# Mutating a nanobody against UPF0235 protein DDG59_06610

The target is the bacterial UPF0235 protein DDG59_06610.

Target sequence: MTMRTERKFHDSSGGTAFVVRVVPKSARNEVAELMSDGTVRIHLTAPPVEGKANRQLIEFLADLFQVKASRVAILAGEKSKEKIISVEGLSPTAVEKILRDNIRDK

Starting nanobody, numbered sequentially rather than by an antibody scheme: QVQLVQSGGGLVQAGGSLRLSCAASVRGYSVVVMGWYRQAPGKQRELVADIFSSGSTDYADSGKGRFTISRDNAKNTVYLQMNRLKPEDTAVYYCHAYVRDNSFEEAWGQGTQVTVSS

This is the structural model for those sequences.
């Protein structure tokens, strides 16, 4: 039996996943940079305490993408600065455009 | 597709140690995160530990302080050192990876039994 791939990115719903690096305790919530390896650096005001930064991250991204918070999930790295994020109902092209359009430019 | 080949596991007395290994076969894919899940009979598969290619780690509480995950990026291989094993650690351990190939895909290893006798 070929090894079966199990997706936590809601693979039946259609959507996009990407890597985020979180910088907590920042002055404001913002998309700071789209790094060359495709990682998105995001600044959050929340402290680096269990769960607070994750909730703020989900809420920030849901607002940015104009989707309900239930459509944004952390697939990996819950206790890590790096995380895999999924968003339901948006194509990779749409996600990338929204992120690039919202990079804090100076 | 990515294949994950596990080695290690077996029977050990409580207080003992085991080291699990898992090698990913990569065909131009980027293996973003690798890690270990475990499943005891009648329970759901649960995270044990993950490690990103950067070295960033994520440990479940159940093995924290006793288990150490490490990664050799050149070999696309992840290791789980399990110390001070308890009967409660008895489970099938599955290697897991997220691989970037235009989008993210998951891959799972075949599973290896770890049995800790009291």
């Amino acid at each position: 039996m070929t090894m079966r791939t199990e997706r936590k990115f809601h693979d039946s719903s259609g959507g996009t996943a990407f890597v985020v690096r979180v910088v907590p305790k920042s002055a404001r919530n913002e998309v700071a940079e789209l790094m060359s390896d495709g990682t998105v650096r995001i600044h959050l005001t929340a402290p680096p305490v269990e769960g607070k930064a994750n909730r703020q991250l989900i809420e920030f991204l849901a607002d940015l993408f104009q989707v309900k918070a239930s459509r944004v999930a952390i697939l990996a790295g819950e206790k890590s600065k790096e995380k895999i994020i999924s968003v339901e109902g948006l194509s990779p092209t749409a996600v990338e455009k929204i992120l690039r359009d919202n990079i804090r430019d100076k | 597709q990515v294949q994950l080949v596990q080695s290690g596991g077996g029977l050990v007395q409580a207080g003992g140690s085991l080291r699990l290994s898992c090698a990913a076969s990569v065909r131009g894919y980027s293996v973003v995160v690798m890690g270990w899940y475990r499943q005891a009979p009648g329970k759901q598969r649960e995270l044990v530990a993950d490690i990103f290619s950067s070295g960033s780690t994520d440990y479940a509480d159940s093995g924290k302080g006793r288990f150490t995950i490490s990664r050799d990026n050149a070999k696309n291989t992840v290791y789980l050192q399990m110390n001070r094993l308890k009967p409660e650690d008895t489970a099938v351990y599955y290697c897991h990876a997220y691989v970037r190939d235009n989008s993210f895909e998951e891959a799972w290893g075949q599973g290896t039994q770890v049995t800790v006798s009291s």

All structures and binding outcomes here are computed predictions, not measurements.

## Round 1: Ser103Asp + Glu106Tyr

With Ser103Asp + Glu106Tyr, predicted binding roughly matches that of the starting design, our first template. In CDR3, Tyr106 trades a hydrogen bond to the backbone of target Lys8 for packing against target Arg7, while Asp103 only grazes target His10. The binder shifts, gaining and losing contacts in ways that may cancel. Neither mutation is kept.

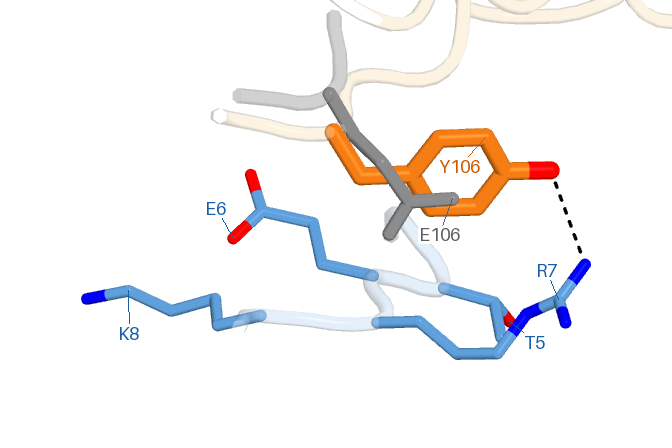
Glu106Tyr, with the old side chain gray, the new one orange, and target Thr5 through Lys8 blue. Each close-up shows one of several predicted models, with close polar atoms joined by dashes; only those that persist from model to model count as bonds in the text.

## Round 2: Asp58Leu

After Asp58Leu, the binder shows a large loss in predicted affinity. Asp58, in CDR2, rests against target Gly77 and Lys79 and hydrogen-bonds to the backbone of Glu78 and Lys79. Leucine's side chain cannot make those bonds, a likely cause, although the variant has no reliable pose to inspect.

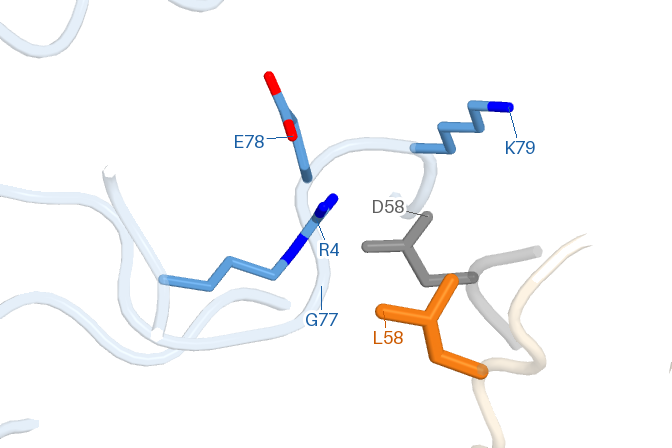
Asp58Leu beside target Gly77, Glu78 and Lys79.

## Round 3: Phe52Glu

Phe52Glu greatly weakens predicted binding. The CDR2 ring of Phe52 lies across target Ala76, Gly77, Glu82, Lys83 and Ile84. The variant cannot be placed with confidence, but glutamate would presumably lose that packing and bring a negative charge near target Glu82.

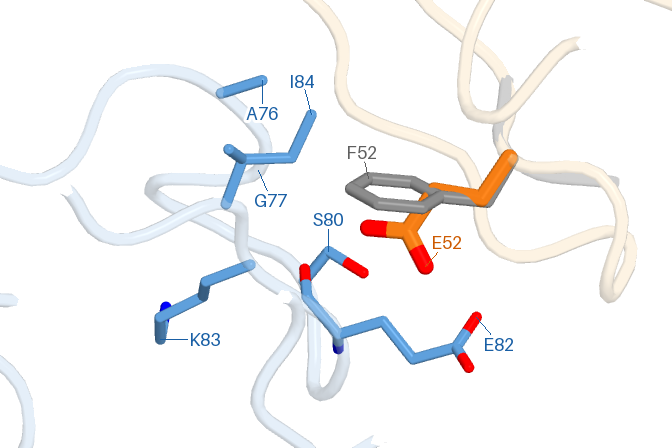
Phe52Glu, laid onto the template's pose, with target Ala76, Glu82 and Ile84.

## Round 4: Ser54Tyr + Thr57Leu

The computed verdict on Ser54Tyr + Thr57Leu is reduced binding. In CDR2, Ser54 hydrogen-bonds to target Glu82, whereas Tyr54 leans on it and bonds to target Asp37. Binder position 57 stays peripheral. The pose shifts and binder Phe52 leaves target Ile84, which may outweigh the new contacts, though neither mutation can be blamed alone.

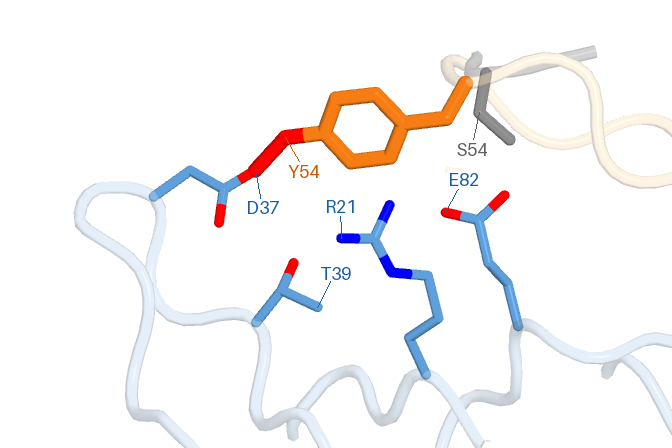
Ser54Tyr near target Asp37 and Glu82.

## Round 5: Ser54Tyr + Tyr98Trp

For Ser54Tyr + Tyr98Trp, we'd expect binding on par with the template's. Tyr54 again reaches target Asp37. In CDR3, Tyr98 covers target Leu75, Ala76 and Ile84, and Trp98 exchanges Ala76 for Phe9. This hydrophobic patch seems to accept another aromatic ring, at least in this pairing. The template is unchanged.

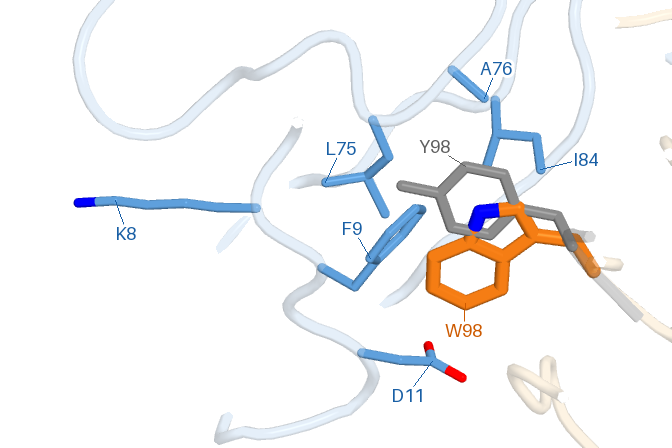
Tyr98Trp with target Phe9, Leu75, Ala76 and Ile84.

## Round 6: Asp58Tyr + Glu105Asp

If Asp58Tyr + Glu105Asp goes ahead, the template is predicted to remain the better binder. Tyr58 still touches target Lys79, but the hydrogen bonds to that loop's backbone disappear, as does the salt bridge from binder Asp61 to Lys79. CDR3 position 105 gives up only a faint contact, so the disrupted loop contacts are the likelier cause.

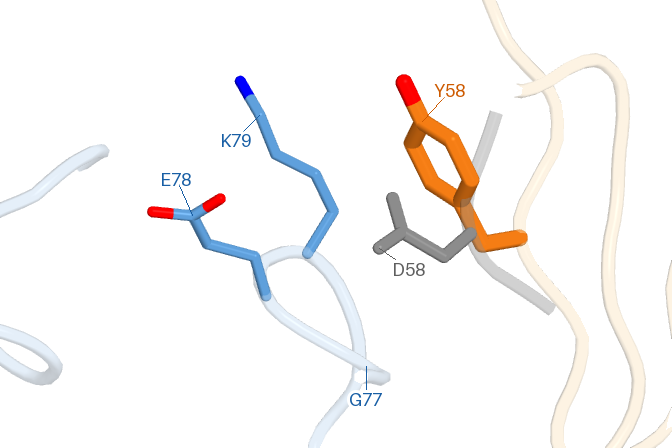
Asp58Tyr beside target Gly77, Glu78 and Lys79.

## Round 7: Tyr98Leu

After Tyr98Leu, predicted affinity falls below the template's. No dependable pose emerges, so the reason is a guess: leucine is hydrophobic, but may be too small to span target Leu75, Ala76 and Ile84 as tyrosine does.

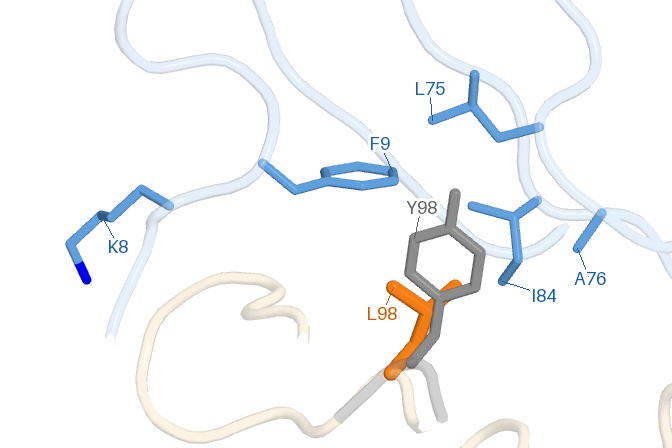
Tyr98Leu with target Leu75, Ala76 and Ile84.

## Round 8: Ser56Asp + Glu105Leu

Ser56Asp + Glu105Leu improves predicted binding, and this variant becomes the template. Glu105 only brushes target Arg7, whereas Leu105 packs against target Lys8, whose long side chain offers nonpolar surface. In CDR2, Asp56 adds a light, possibly charge-favored contact with target Lys81. The pose also shifts, bringing binder Val32 onto target Ile84. The credit belongs to the pair.

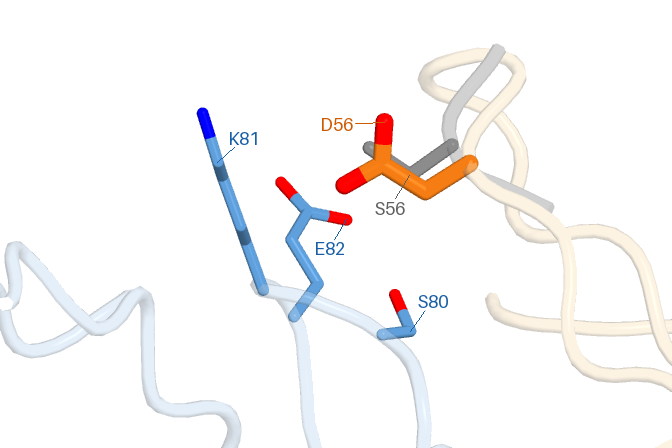
Ser56Asp near target Ser80, Lys81 and Glu82.

## Round 9: Phe52His

The verdict on Phe52His is sharply reduced binding in the prediction. Histidine contacts only target Ser80, abandoning phenylalanine's broad footprint, and binder Asp58 loses target Gly77. New contacts from binder Asp56 and Trp108 do not compensate. A smaller, more polar ring appears to suit this surface poorly.

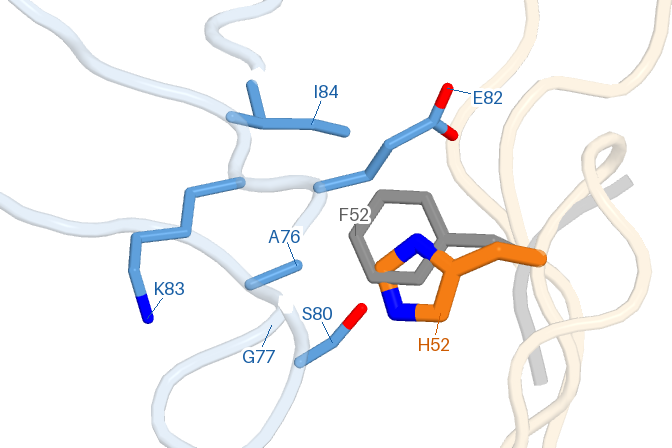
Phe52His with target Gly77, Ser80 and Ile84.

## Round 10: Val32Met

For Val32Met, we'd expect binding about equal to the template's. The longer CDR1 side chain keeps target Ile84 and also reaches Phe18 and Val19. The contacts do not explain why this extra packing brings no gain, and Val32 stays.

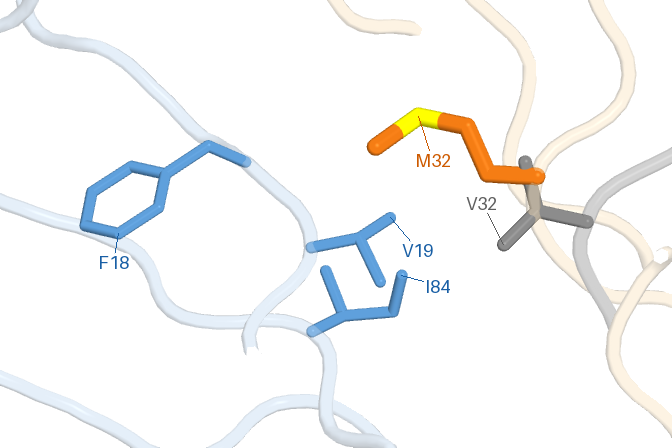
Val32Met with target Phe18, Val19 and Ile84.

## Round 11: Phe52Tyr

With Phe52Tyr, the template is predicted to be the better binder by far. Tyrosine adds just a hydroxyl, yet the variant finds no convincing pose. Perhaps the snug site by target Gly77 and Lys83 offers that group neither room nor a hydrogen-bond partner.

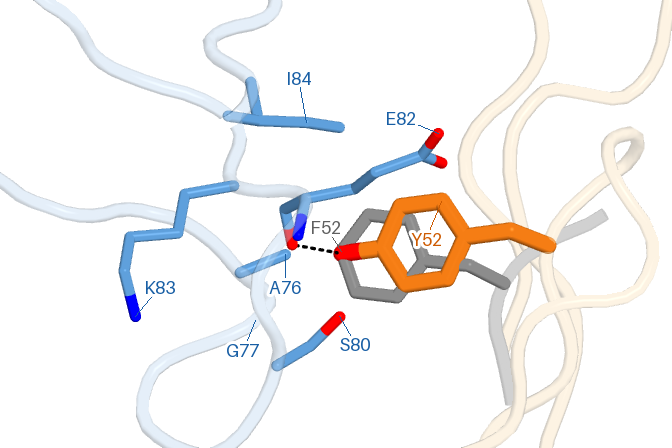
Phe52Tyr with target Gly77, Lys83 and Ile84.

## Round 12: Ser54Pro + Tyr98Trp

After Ser54Pro + Tyr98Trp, the binder loses predicted affinity. Pro54 touches target Glu82 but cannot donate serine's hydrogen bond, while Trp98 keeps target Leu75 and Ile84 and loses Ala76. Since Trp98 is tolerated in round 5, proline is the stronger suspect, although the templates differ.

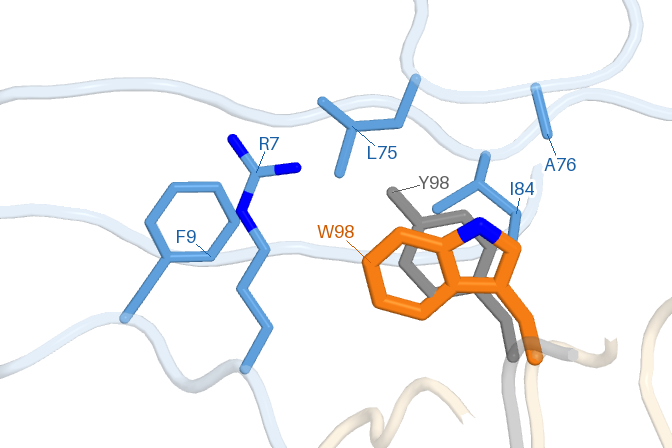
Tyr98Trp with target Leu75, Ala76 and Ile84.

## Round 13: Phe52Pro

Phe52Pro severely weakens modelled binding and leaves the pose uncertain. Proline removes the aromatic face that meets target Gly77 and its neighbors, and its constrained backbone may also distort CDR2.

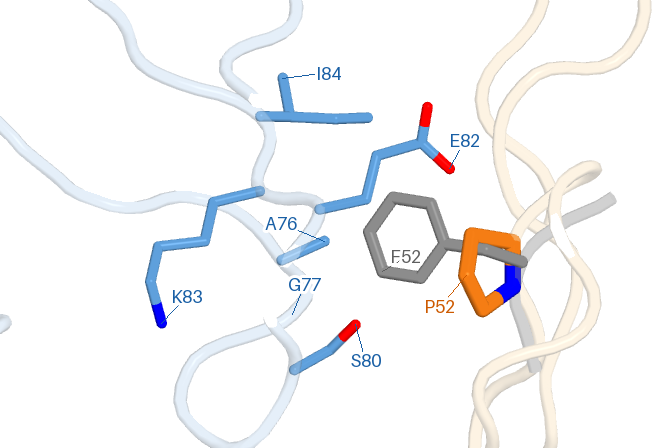
Phe52Pro with target Ala76, Gly77 and Ile84.

## Round 14: Arg100Lys + Glu106Arg

The computed verdict on Arg100Lys + Glu106Arg is improved binding, and both CDR3 mutations join the template. Arg100 only skims the target at this stage, whereas Lys100 hydrogen-bonds to the backbone of target Asp37. Glu106 by now has a backbone-to-backbone hydrogen bond and a salt bridge with target Arg7, and Arg106 makes both with target Glu6 instead. Adjacent opposite charges on this strand seem to offer either residue a partner. Either mutation, or both, could supply the gain.

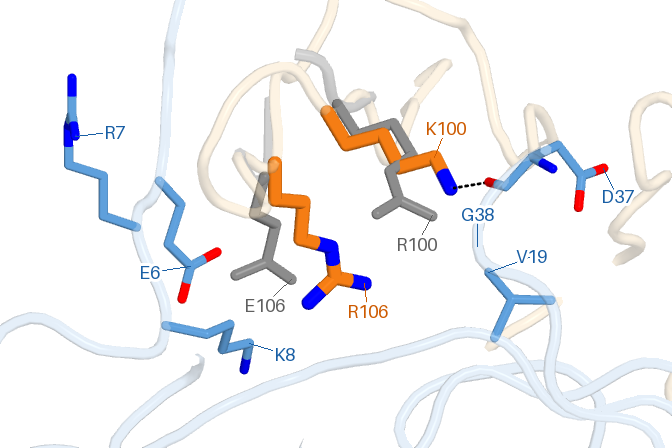
Arg100Lys + Glu106Arg with target Glu6, Arg7 and Asp37.

## Round 15: Asp56Ser + Asp58Asn

For Asp56Ser + Asp58Asn, we'd expect much weaker binding than the template's. Ser56 gives up packing against target Lys81 but replaces a like-charge approach to Glu82 with a hydrogen bond. Asn58 keeps the bond to target Lys79's backbone and loses the one to Glu78's. Binder Phe52 and Phe104 also lose some packing. Removing two negative charges beside a lysine-rich loop may be costly, but the effects cannot be separated.

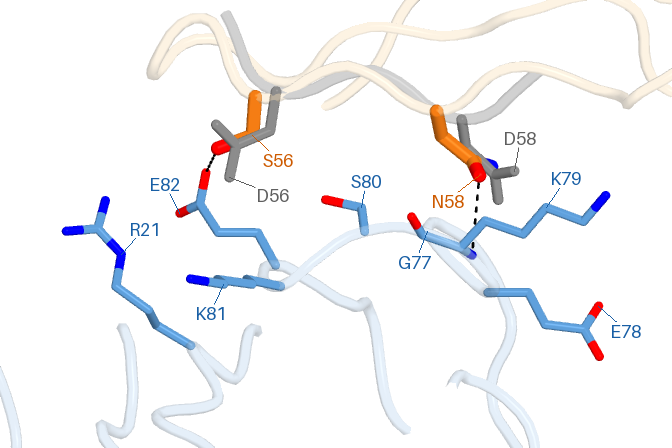
Asp56Ser + Asp58Asn with target Glu78, Lys79, Lys81 and Glu82.

## Round 16: Val33Leu

With Val33Leu, the variant is predicted to outperform the template, and replaces it. In the outgoing template, CDR1's Val33 scarcely reaches target Ala76 and Ile84. Leucine, one carbon larger, settles against Ile84, plausibly filling a small gap. Binder Phe104 also gains a backbone-to-backbone hydrogen bond with target Phe9, and binder Leu105 renews its packing against target Lys8.

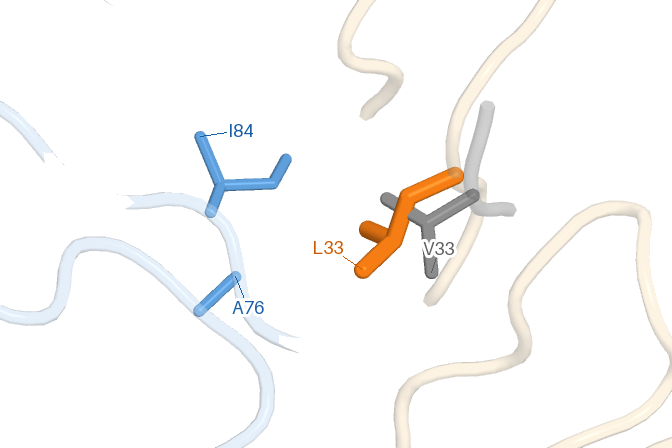
Val33Leu beside target Ala76 and Ile84.

## Round 17: Phe52Trp + Arg106Gly

After Phe52Trp + Arg106Gly, predicted affinity drops steeply, with no trustworthy pose. Tryptophan may be too bulky for phenylalanine's site, and flexible glycine may loosen the backbone pairing that Arg106 now makes with target Arg7. The earlier results at position 52 point toward tryptophan without isolating it.

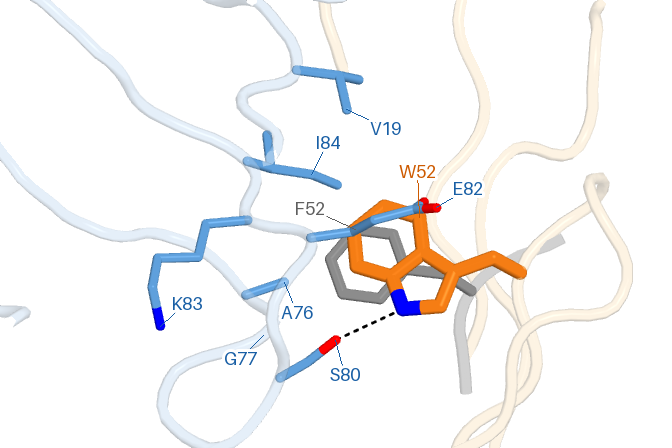
Phe52Trp with target Gly77, Glu82, Lys83 and Ile84.

## Round 18: Leu33Phe

Leu33Phe weakens predicted binding by a wide margin. The variant's placement is unresolved, but a rigid ring probably overfills the space that leucine occupies against target Ile84.

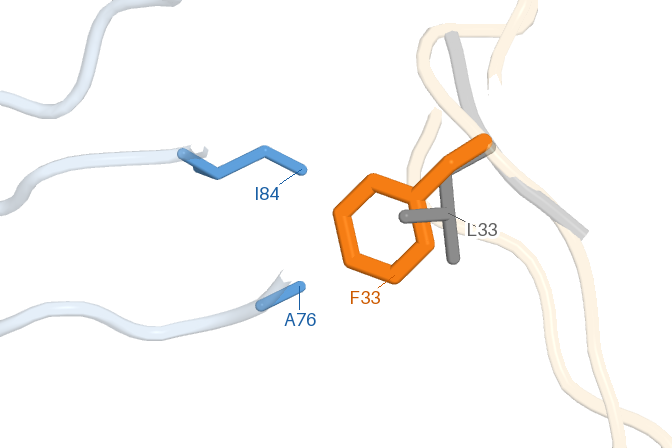
Leu33Phe, laid onto the template's pose, beside target Ala76 and Ile84.

## Round 19: Leu33Tyr + Arg106Thr

The computed verdict on Leu33Tyr + Arg106Thr is greatly reduced binding. Tyr33 contacts target Ala76 as well as Ile84, while Thr106 loses the backbone bond to target Arg7. Binder Val32 leaves target Ile84, and binder Asp58 loses target Gly77 and Glu78. A new salt bridge from binder Asp56 to target Arg21 does not compensate. The ring may push neighboring contacts apart, though threonine could contribute too.

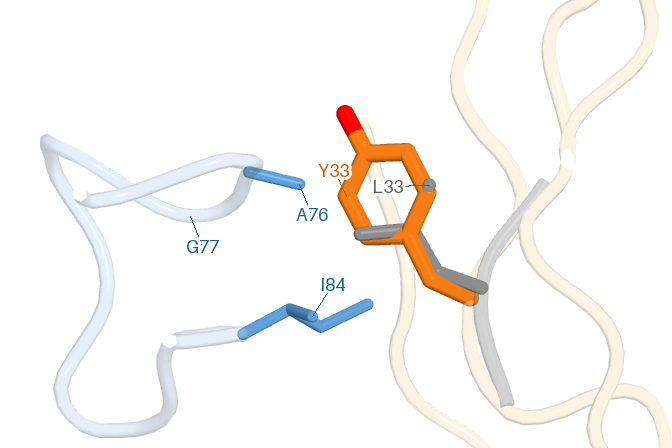
Leu33Tyr beside target Ala76, Gly77 and Ile84.

## The final design

The best design is the round 16 template, carrying Val33Leu + Ser56Asp + Arg100Lys + Glu105Leu + Glu106Arg. It is predicted to bind far better than the starting nanobody, and its interface is modelled with confidence.

Final sequence: QVQLVQSGGGLVQAGGSLRLSCAASVRGYSVVLMGWYRQAPGKQRELVADIFSSGDTDYADSGKGRFTISRDNAKNTVYLQMNRLKPEDTAVYYCHAYVKDNSFLRAWGQGTQVTVSS

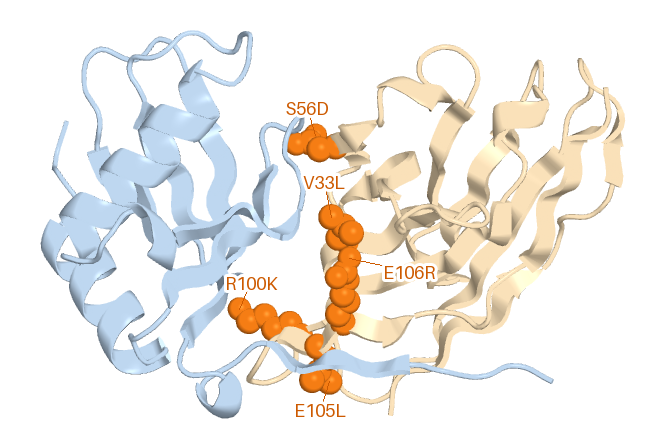
The final complex, with the target pale blue, the binder pale orange and the mutated side chains as orange spheres.

## What this target wants from a binder

The predictions favor closely fitted hydrophobic packing around target Ile84, supplied by binder Val32, Leu33, Phe52, Tyr98 and Phe104. Position 52 is the most demanding, since every variant lacking its phenylalanine fares far worse. Position 33 does best with leucine and poorly with aromatic rings, whereas position 98 appears to prefer one. Phe104 is never varied, so its importance is inferred from contacts alone.

Along the target's Gly77 to Glu82 stretch, the predictions favor small polar and acidic side chains: Asp58 for the loop backbone, Asp61 for target Lys79, and Ser54 for target Glu82. Asp56 with Leu105, and Lys100 with Arg106, are favored as pairs. In the final model, CDR3 holds target Arg7 to Phe9 through backbone hydrogen bonds and packing, while round 14's Glu6 salt bridge and Asp37 bond are absent, so those two contacts are less certain guides.

The changes to avoid are replacing Phe52 or Asp58, putting a ring at position 33, and shrinking position 98. Added contacts alone, as with Met32, do not guarantee better predicted binding.